The target was a cyclophilin TM1367-like domain-containing protein from the TACK group.

Target sequence: MPYRVELEFSGGVRAVCVLGDVDELEKLVEKSPFKSEANRWGEEIYFELPVKLGLKGERTLMEVGEVAYWPEGNSLCLFFGPTPMSKGDKPVAYSDVKPLGRVVEGLEKLGKVKDGEEITIRVMKT

Starting nanobody, numbered sequentially along its chain: QVQLVESGGGSVQAGGSLRLSCAASGSLSSLYNVGWFRQAPGKEREGVAALSIRNGYTYYANSVKGRFTVSLDNAKNTVYLQMNSLKPEDTALYYCAADSKPRPFNLRPESYKYWGQGTQVTVSA

Here is the predicted structure of the unmutated complex.
Amino acid sequence: MPYRVELEFSGGVRAVCVLGDVDELEKLVEKSPFKSEANRWGEEIYFELPVKLGLKGERTLMEVGEVAYWPEGNSLCLFFGPTPMSKGDKPVAYSDVKPLGRVVEGLEKLGKVKDGEEITIRVMKT
Amino acid sequence: QVQLVESGGGSVQAGGSLRLSCAASGSLSSLYNVGWFRQAPGKEREGVAALSIRNGYTYYANSVKGRFTVSLDNAKNTVYLQMNSLKPEDTALYYCAADSKPRPFNLRPESYKYWGQGTQVTVSA
């Protein structure tokens, strides 16, 4: 996975994501590091990006640990369990998202992240 | 700028029904979500139900699930809250609110920019 995203939440949680070879992600590397604000929506965290990626959403049904781009909110989304739209244990996005990759470190700690926490984001190509 | 006006409040005995209306001055299509909130005396305002304008999806607080239904009439630019099987603990001032930012619906009052004046619902034992 040619992109790595490191997340530091102000409450002390740290997470790492690995993302696929999607050319538009270079825009995030160019803005790295940047800050954003955590939004909790059930067992999902999303945060607004400093630039639009121009990617289209594809689906709403997600797997635990998936990372996706949400075009409507121009956000990166981390899914770690059910959301308010879920019918069962799998996460369901609010509207179509573009799957990008997965959380590889800190997944079990994401439930401790509170709505409104500041996030420092570092994005690099690997 | 959107103005919201609630109506349909009143007094009813426990087990009864009421339908609240929230009429918008601007087009509802310019909004993202609409929510119903309530505030009983001495309590904080709480979310009751939400409706996504974009996709018609609805969400309910556990305390009203199965009893309340939110719906949209685009032709009348109006959102409804049908309240069935009312209980004394449903007594409150009910507010319609709308969210203009692109975000998932939620039941947090601070996420909503536009608010109506409220309509009183009183449920007697």
């Amino acid at each position: 996975m040619p992109y790595r995203v490191e997340l530091e939440f102000s409450g002390g949680v740290r997470a790492v994501c690995v993302l696929g070879d999607v050319d538009e992600l270079e825009k995030l590397v160019e803005k790295s590091p940047f800050k954003s604000e955590a939004n909790r929506w059930g067992e999902e965290i999303y945060f607004e990006l400093p630039v639009k990626l121009g990617l289209k959403g594809e689906r709403t049904l997600m797997e635990v640990g998936e990372v996706a781009y949400w075009p409507e909110g121009n956000s990166l989304c981390l899914f770690f369990g059910p959301t308010p739209m879920s019918k069962g244990d799998k996460p369901v996005a609010y509207s179509d998202v573009k799957p990008l990759g997965r959380v590889v470190e800190g997944l079990e700690k994401l439930g401790k992240v509170k709505d409104g926490e500041e996030i420092t984001i570092r994005v690099m190509k690997t | 700028q959107v103005q919201l006006v609630e109506s349909g409040g009143g007094s009813v005995q426990a087990g009864g029904s009421l339908r609240l209306s929230c009429a918008a001055s601007g087009s509802l299509s310019s909004l993202y979500n609409v929510g119903w909130f309530r505030q009983a005396p001495g309590k904080e305002r709480e979310g009751v139900a939400a409706l996504s304008i974009r996709n018609g999806y609805t969400y309910y607080a556990n305390s009203v699930k199965g009893r309340f239904t939110v719906s949209l009439d685009n032709a009348k630019n109006t959102v409804y809250l049908q309240m069935n099987s009312l209980k004394p603990e449903d007594t409150a001032l009910y507010y319609c609110a709308a969210d203009s930012k692109p975000r998932p619906f939620n039941l947090r009052p601070e996420s909503y920019k536009y608010w109506g004046q409220g309509t009183q619902v009183t449920v007697s034992a």

All structures and binding changes described here were computed, not measured.

## Round 1: Ser52 and Arg54

Valine in place of the nanobody's Ser52, with serine in place of Arg54, likely made a looser binder than the starting design. Ser52 had hydrogen-bonded to target Tyr94, and Arg54 had formed a salt bridge with target Glu72. The variant could not be placed reliably, but valine lacks the hydroxyl and serine the charge that those contacts would need.

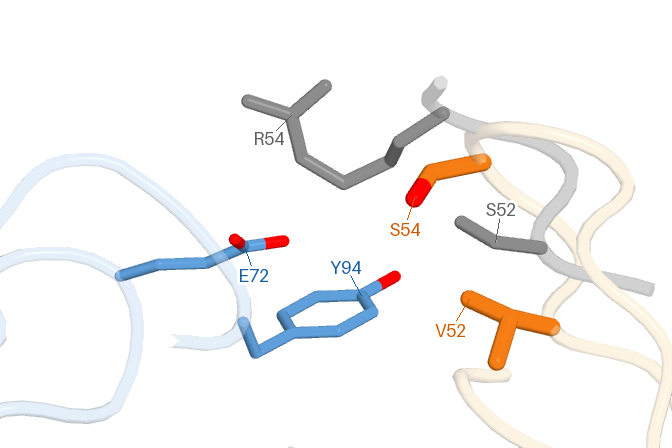
Valine in place of Ser52 and serine in place of Arg54 near target Glu72 and Tyr94, with old side chains gray, new ones orange and target residues blue. In every panel, a dashed line is a polar contact in that particular model; the text goes by what most predictions agree on, which may be fewer bonds.

## Round 2: Tyr32 and Pro102

Taken together, isoleucine in place of Tyr32 and asparagine in place of Pro102 appeared binding-neutral in the prediction, so neither was kept. Ile32 gave up tyrosine's contacts with target Glu72 and Tyr94. New hydrogen bonds may have compensated, one from Asn102 to the target's Glu72 backbone and another from binder Asn55 to target Tyr94.

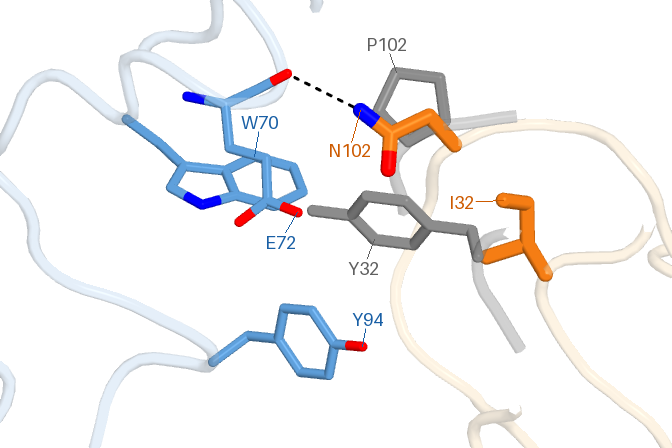
Isoleucine in place of Tyr32 and asparagine in place of Pro102, with target Trp70, Glu72 and Tyr94.

## Round 3: Asn33 and Ser52

Next came valine in place of both Asn33 and Ser52. The predicted verdict was a loss. Both original residues had hydrogen-bonded to target Tyr94, which a valine side chain cannot do. Without a dependable structure, that explanation remained tentative.

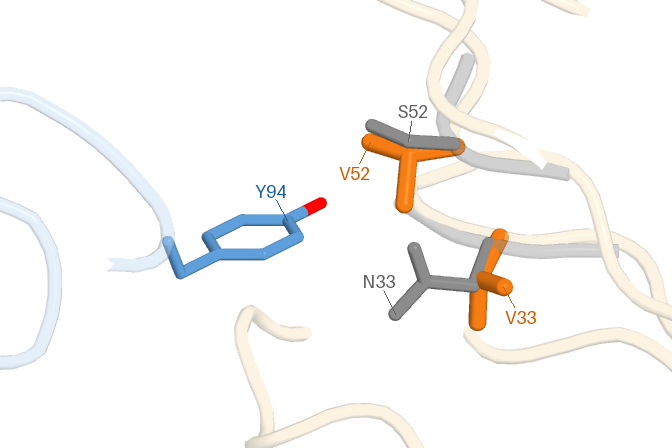
Valine in place of Asn33 and Ser52, overlaid on the earlier pose beside target Tyr94.

## Round 4: Arg103 and Pro104

With phenylalanine in place of Arg103 and valine in place of Pro104, the complex was predicted to form less readily. Arg103 had only grazed the target, whereas Pro104 had nestled against its aromatic Trp41, Tyr46, Trp70 and Tyr94. The swaps may have disturbed this fit of the CDR3 loop, though the variant's placement was uncertain.

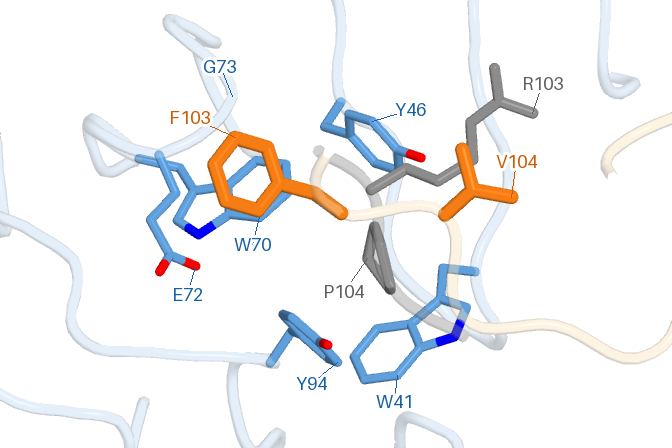
Phenylalanine in place of Arg103 and valine in place of Pro104, overlaid on the earlier pose near target Trp41, Tyr46, Trp70 and Tyr94.

## Round 5: Tyr32 and Tyr59

Asparagine in place of Tyr32 and tryptophan in place of Tyr59 were expected to loosen binding, leaving the starting nanobody the best design so far. Tyr32 had hydrogen-bonded to target Glu72, and Tyr59 had rested on target Pro84. No trustworthy structure emerged to suggest which swap mattered.

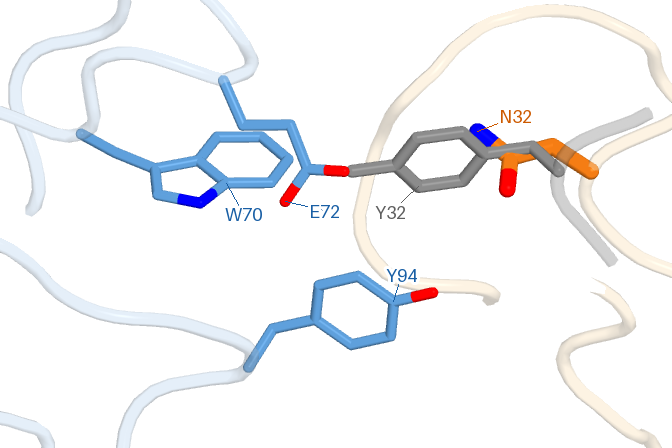
Asparagine in place of Tyr32, with target Trp70, Glu72 and Tyr94.

## Round 6: Tyr57 and Pro104

As a pair, arginine in place of Tyr57 and methionine in place of Pro104 appeared to favor modelled binding, and both were kept. Met104 retained proline's aromatic partners, reached target Glu44 and hydrogen-bonded through its backbone to target Tyr46. Methionine's flexible, nonpolar chain plausibly suited those rings, and unlike proline it has a backbone NH.

Arg57 still lay against target Met85 and added a hydrogen bond to the target's Tyr94 backbone. Elsewhere, binder Arg103 gained a hydrogen bond to target Asn39, while binder Arg54 lost its salt bridge.

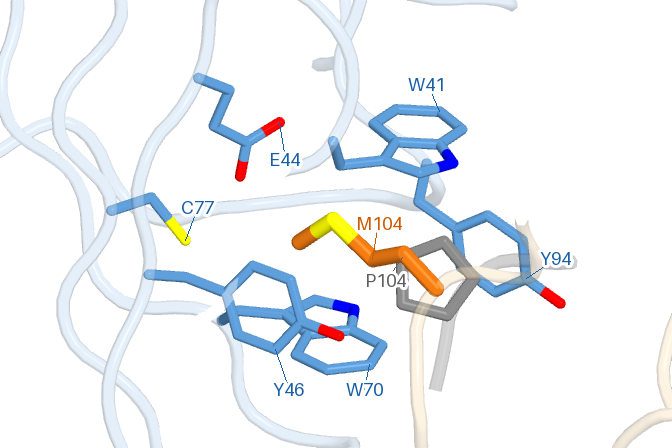
Methionine in place of Pro104, among target Trp41, Glu44, Tyr46, Trp70 and Tyr94.

## Round 7: Pro102 and Phe105

This round tried valine in place of Pro102 and leucine in place of Phe105. The computed verdict was a large gain, and both were carried forward. Pro102 had by now only brushed target Trp70, Glu72 and Gly73, but branched Val102 settled against them. Leu105 kept the backbone hydrogen bond to target Trp41 and the contact with target Tyr94, while letting go of target Met85. The loop may have seated better overall, but neither swap could be credited alone.

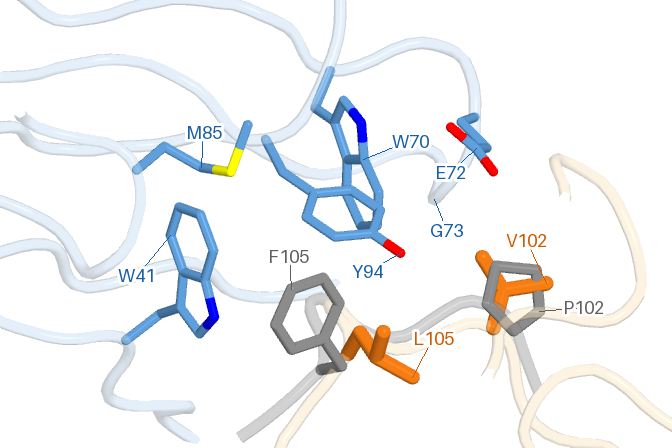
Valine in place of Pro102 and leucine in place of Phe105, with target Trp41, Trp70, Glu72, Gly73, Met85 and Tyr94.

## Round 8: Asn55 and Arg57

With histidine in place of Asn55 and lysine in place of Arg57, the modelled complex formed more readily, and this became the best design so far. Asn55, in CDR2, had hardly reached target Glu72 and Tyr94. Histidine's larger, polar ring leaned on both and hydrogen-bonded to the glutamate. Lys57 lost arginine's hydrogen bond but lay along target Met85 and Tyr94.

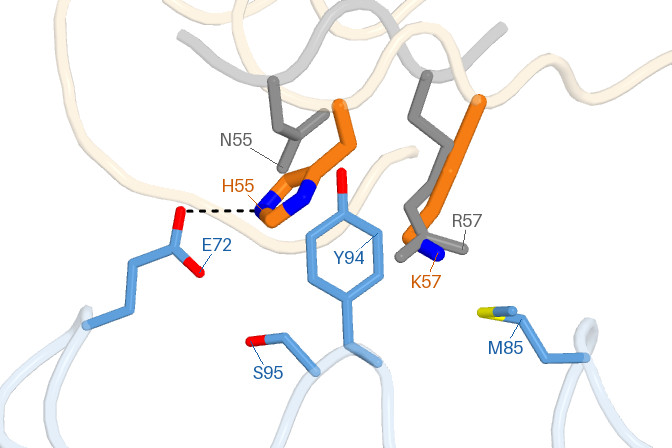
Histidine in place of Asn55 and lysine in place of Arg57, with target Glu72, Met85 and Tyr94.

## Round 9: Met104 and Arg108

Isoleucine in place of Met104 and lysine in place of Arg108 gave a binder predicted to be looser than the best design so far. The shorter Ile104 no longer reached target Glu44. Lys108 preserved the salt bridge to target Asp115 but lost arginine's packing there and its hydrogen bond to the target's Arg40 backbone. Binder Leu105 also lost its hydrogen bond to target Trp41.

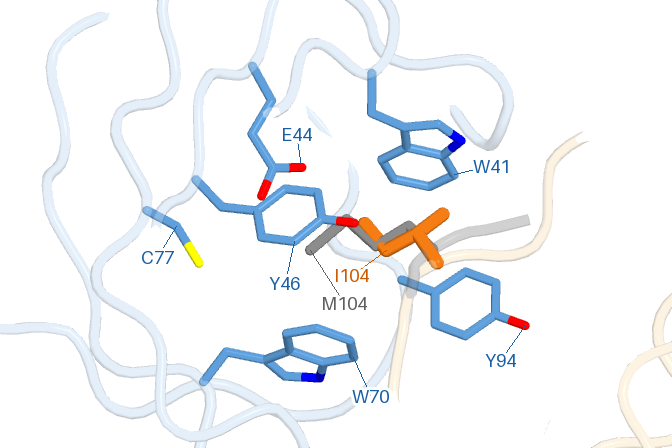
Isoleucine in place of Met104, among target Trp41, Glu44, Tyr46, Trp70 and Tyr94.

## Round 10: Tyr32 and Asn33

Together, tryptophan in place of Tyr32 and leucine in place of Asn33 appeared to disfavor computed binding. In CDR1, Trp32 still touched target Glu72 but made no hydrogen bond, probably for want of tyrosine's hydroxyl. Asn33 had been skimming target Tyr94, and Leu33 found no lasting partner.

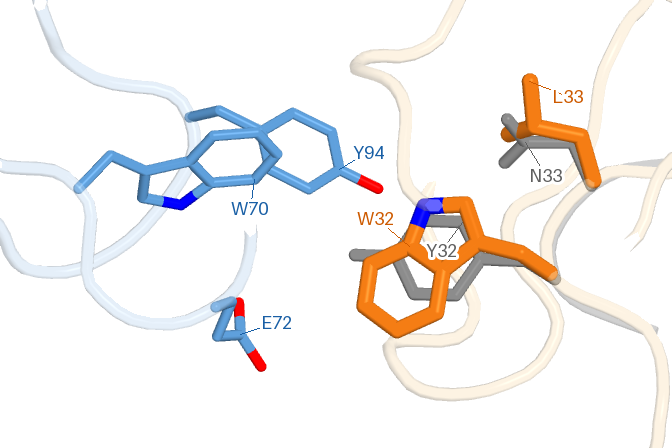
Tryptophan in place of Tyr32 and leucine in place of Asn33, with target Trp70, Glu72 and Tyr94.

## Round 11: Lys57 and Arg108

The swaps were glycine in place of Lys57 and lysine in place of Arg108. The modelled verdict was a loss. Having no side chain, Gly57 abandoned target Met85 and Tyr94. Lys108 kept arginine's polar contacts this time, but not its close fit against target Asp115. Reduced packing at either site could explain the result.

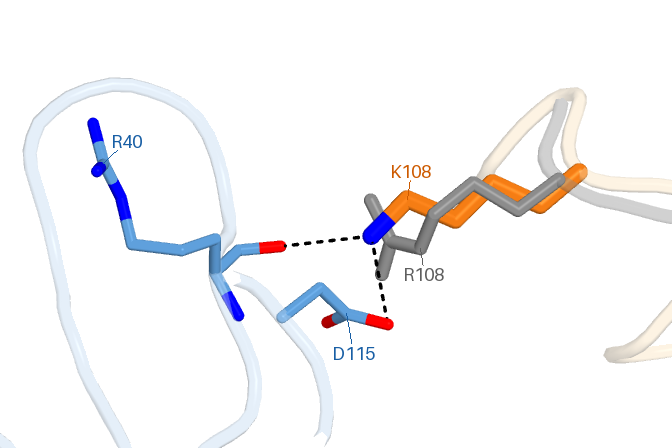
Lysine in place of Arg108, with target Arg40 and Asp115.

## Round 12: Ser52 and Arg108

With arginine in place of Ser52 and glycine in place of Arg108, the complex was expected to form far less readily, so the round 8 design stood. No convincing arrangement was found. Glycine could not supply the salt bridge to target Asp115, and bulky arginine may have crowded target Tyr94, which serine had only just reached.

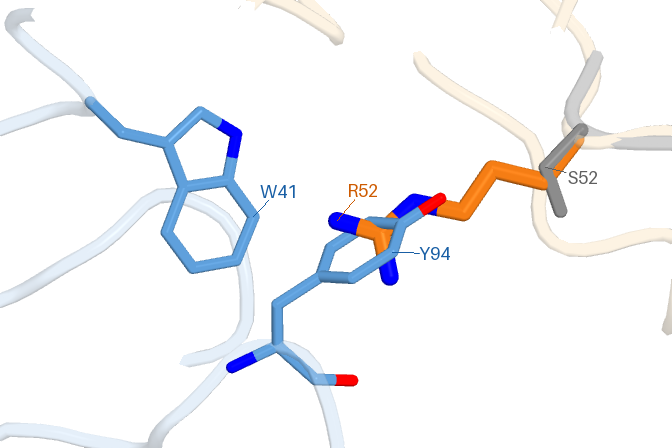
Arginine in place of Ser52, overlaid on the earlier pose near target Trp41 and Tyr94.

## Round 13: Lys57 and Val102

Tyrosine in place of Lys57 and proline in place of Val102 were predicted to make a tighter binder, and both were kept. Each restored a starting residue. Tyr57 covered target Met85 and Tyr94 as lysine had, and added a hydrogen bond to the latter's backbone that it had lacked in the starting design. Pro102 held target Glu72 and traded the target's Trp70 for Gly73, while binder Lys101 gained a salt bridge to target Glu48. A residue's worth seemed to depend on its neighbors.

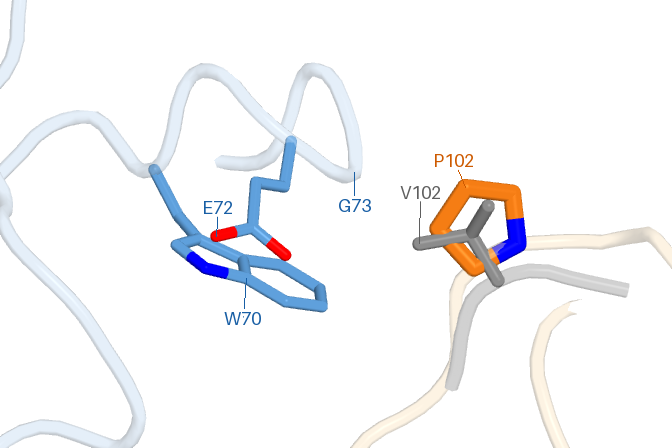
Proline in place of Val102, with target Trp70, Glu72 and Gly73.

## Round 14: Tyr57 and Met104

Taken jointly, glycine in place of Tyr57 and proline in place of Met104 appeared to disfavor predicted binding strongly. Gly57 lost tyrosine's hold on target Met85 and Tyr94. Pro104 still met the target's aromatic cluster, but without reaching its Glu44 or hydrogen-bonding to its Tyr46. Weakening two loops at once may explain the size of the drop.

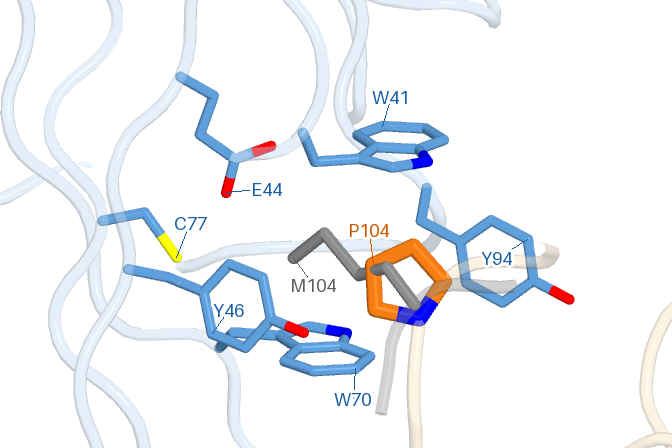
Proline in place of Met104, among target Trp41, Glu44, Tyr46, Trp70 and Tyr94.

## Round 15: Tyr57 and Met104

This round tried lysine in place of Tyr57 and glutamate in place of Met104. The computed verdict was a large loss, with no reliable structure. Lys57 had been accommodated before, so suspicion fell on Glu104, which would put a negative charge among aromatic rings and beside target Glu44. The paired swaps could not confirm this.

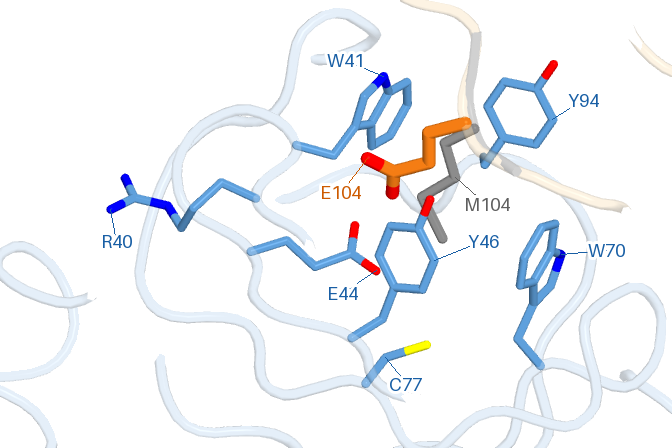
Glutamate in place of Met104, overlaid on the earlier pose among target Trp41, Glu44, Tyr46, Trp70 and Tyr94.

## What the predictions favored

The round 13 design was best overall, with a confidently modelled interface and far better predicted binding than the start. It carried histidine in place of Asn55, methionine in place of Pro104 and leucine in place of Phe105.

Final nanobody: QVQLVESGGGSVQAGGSLRLSCAASGSLSSLYNVGWFRQAPGKEREGVAALSIRHGYTYYANSVKGRFTVSLDNAKNTVYLQMNSLKPEDTALYYCAADSKPRMLNLRPESYKYWGQGTQVTVSA

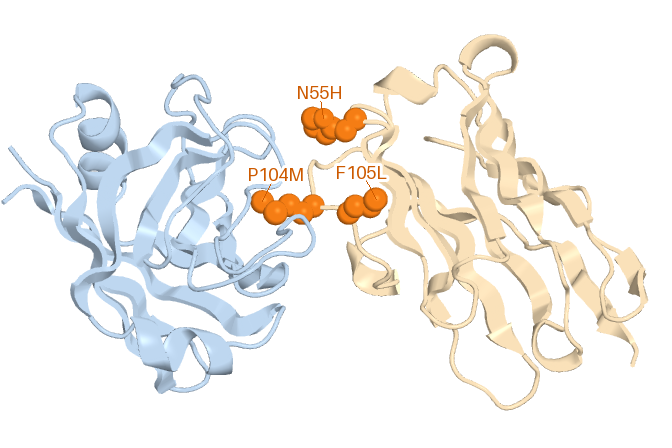
The final complex, with the target pale blue, the binder pale orange and side chains that differ from the start as orange spheres.

The predictions favored a binder built around the target's aromatic Trp41, Tyr46, Trp70 and Tyr94. A long, flexible, nonpolar side chain at binder position 104 met that cluster, flanked by compact Pro102 and by Leu105, whose backbone bonded to target Trp41. In CDR2, rings able to both pack and hydrogen-bond did best: His55 against target Glu72 and Tyr94, and Tyr57 against target Met85 and Tyr94.

Around this core, the favored binder offered polar partners: Tyr32 for target Glu72, Lys101 for target Glu48, Arg103 for target Asn39 and Arg108 for target Asp115.

Although the swaps always came in pairs, the predictions argued against glutamate, valine, isoleucine or a return to proline at binder position 104, glycine at 57, valine or arginine at 52, and lysine or glycine at 108.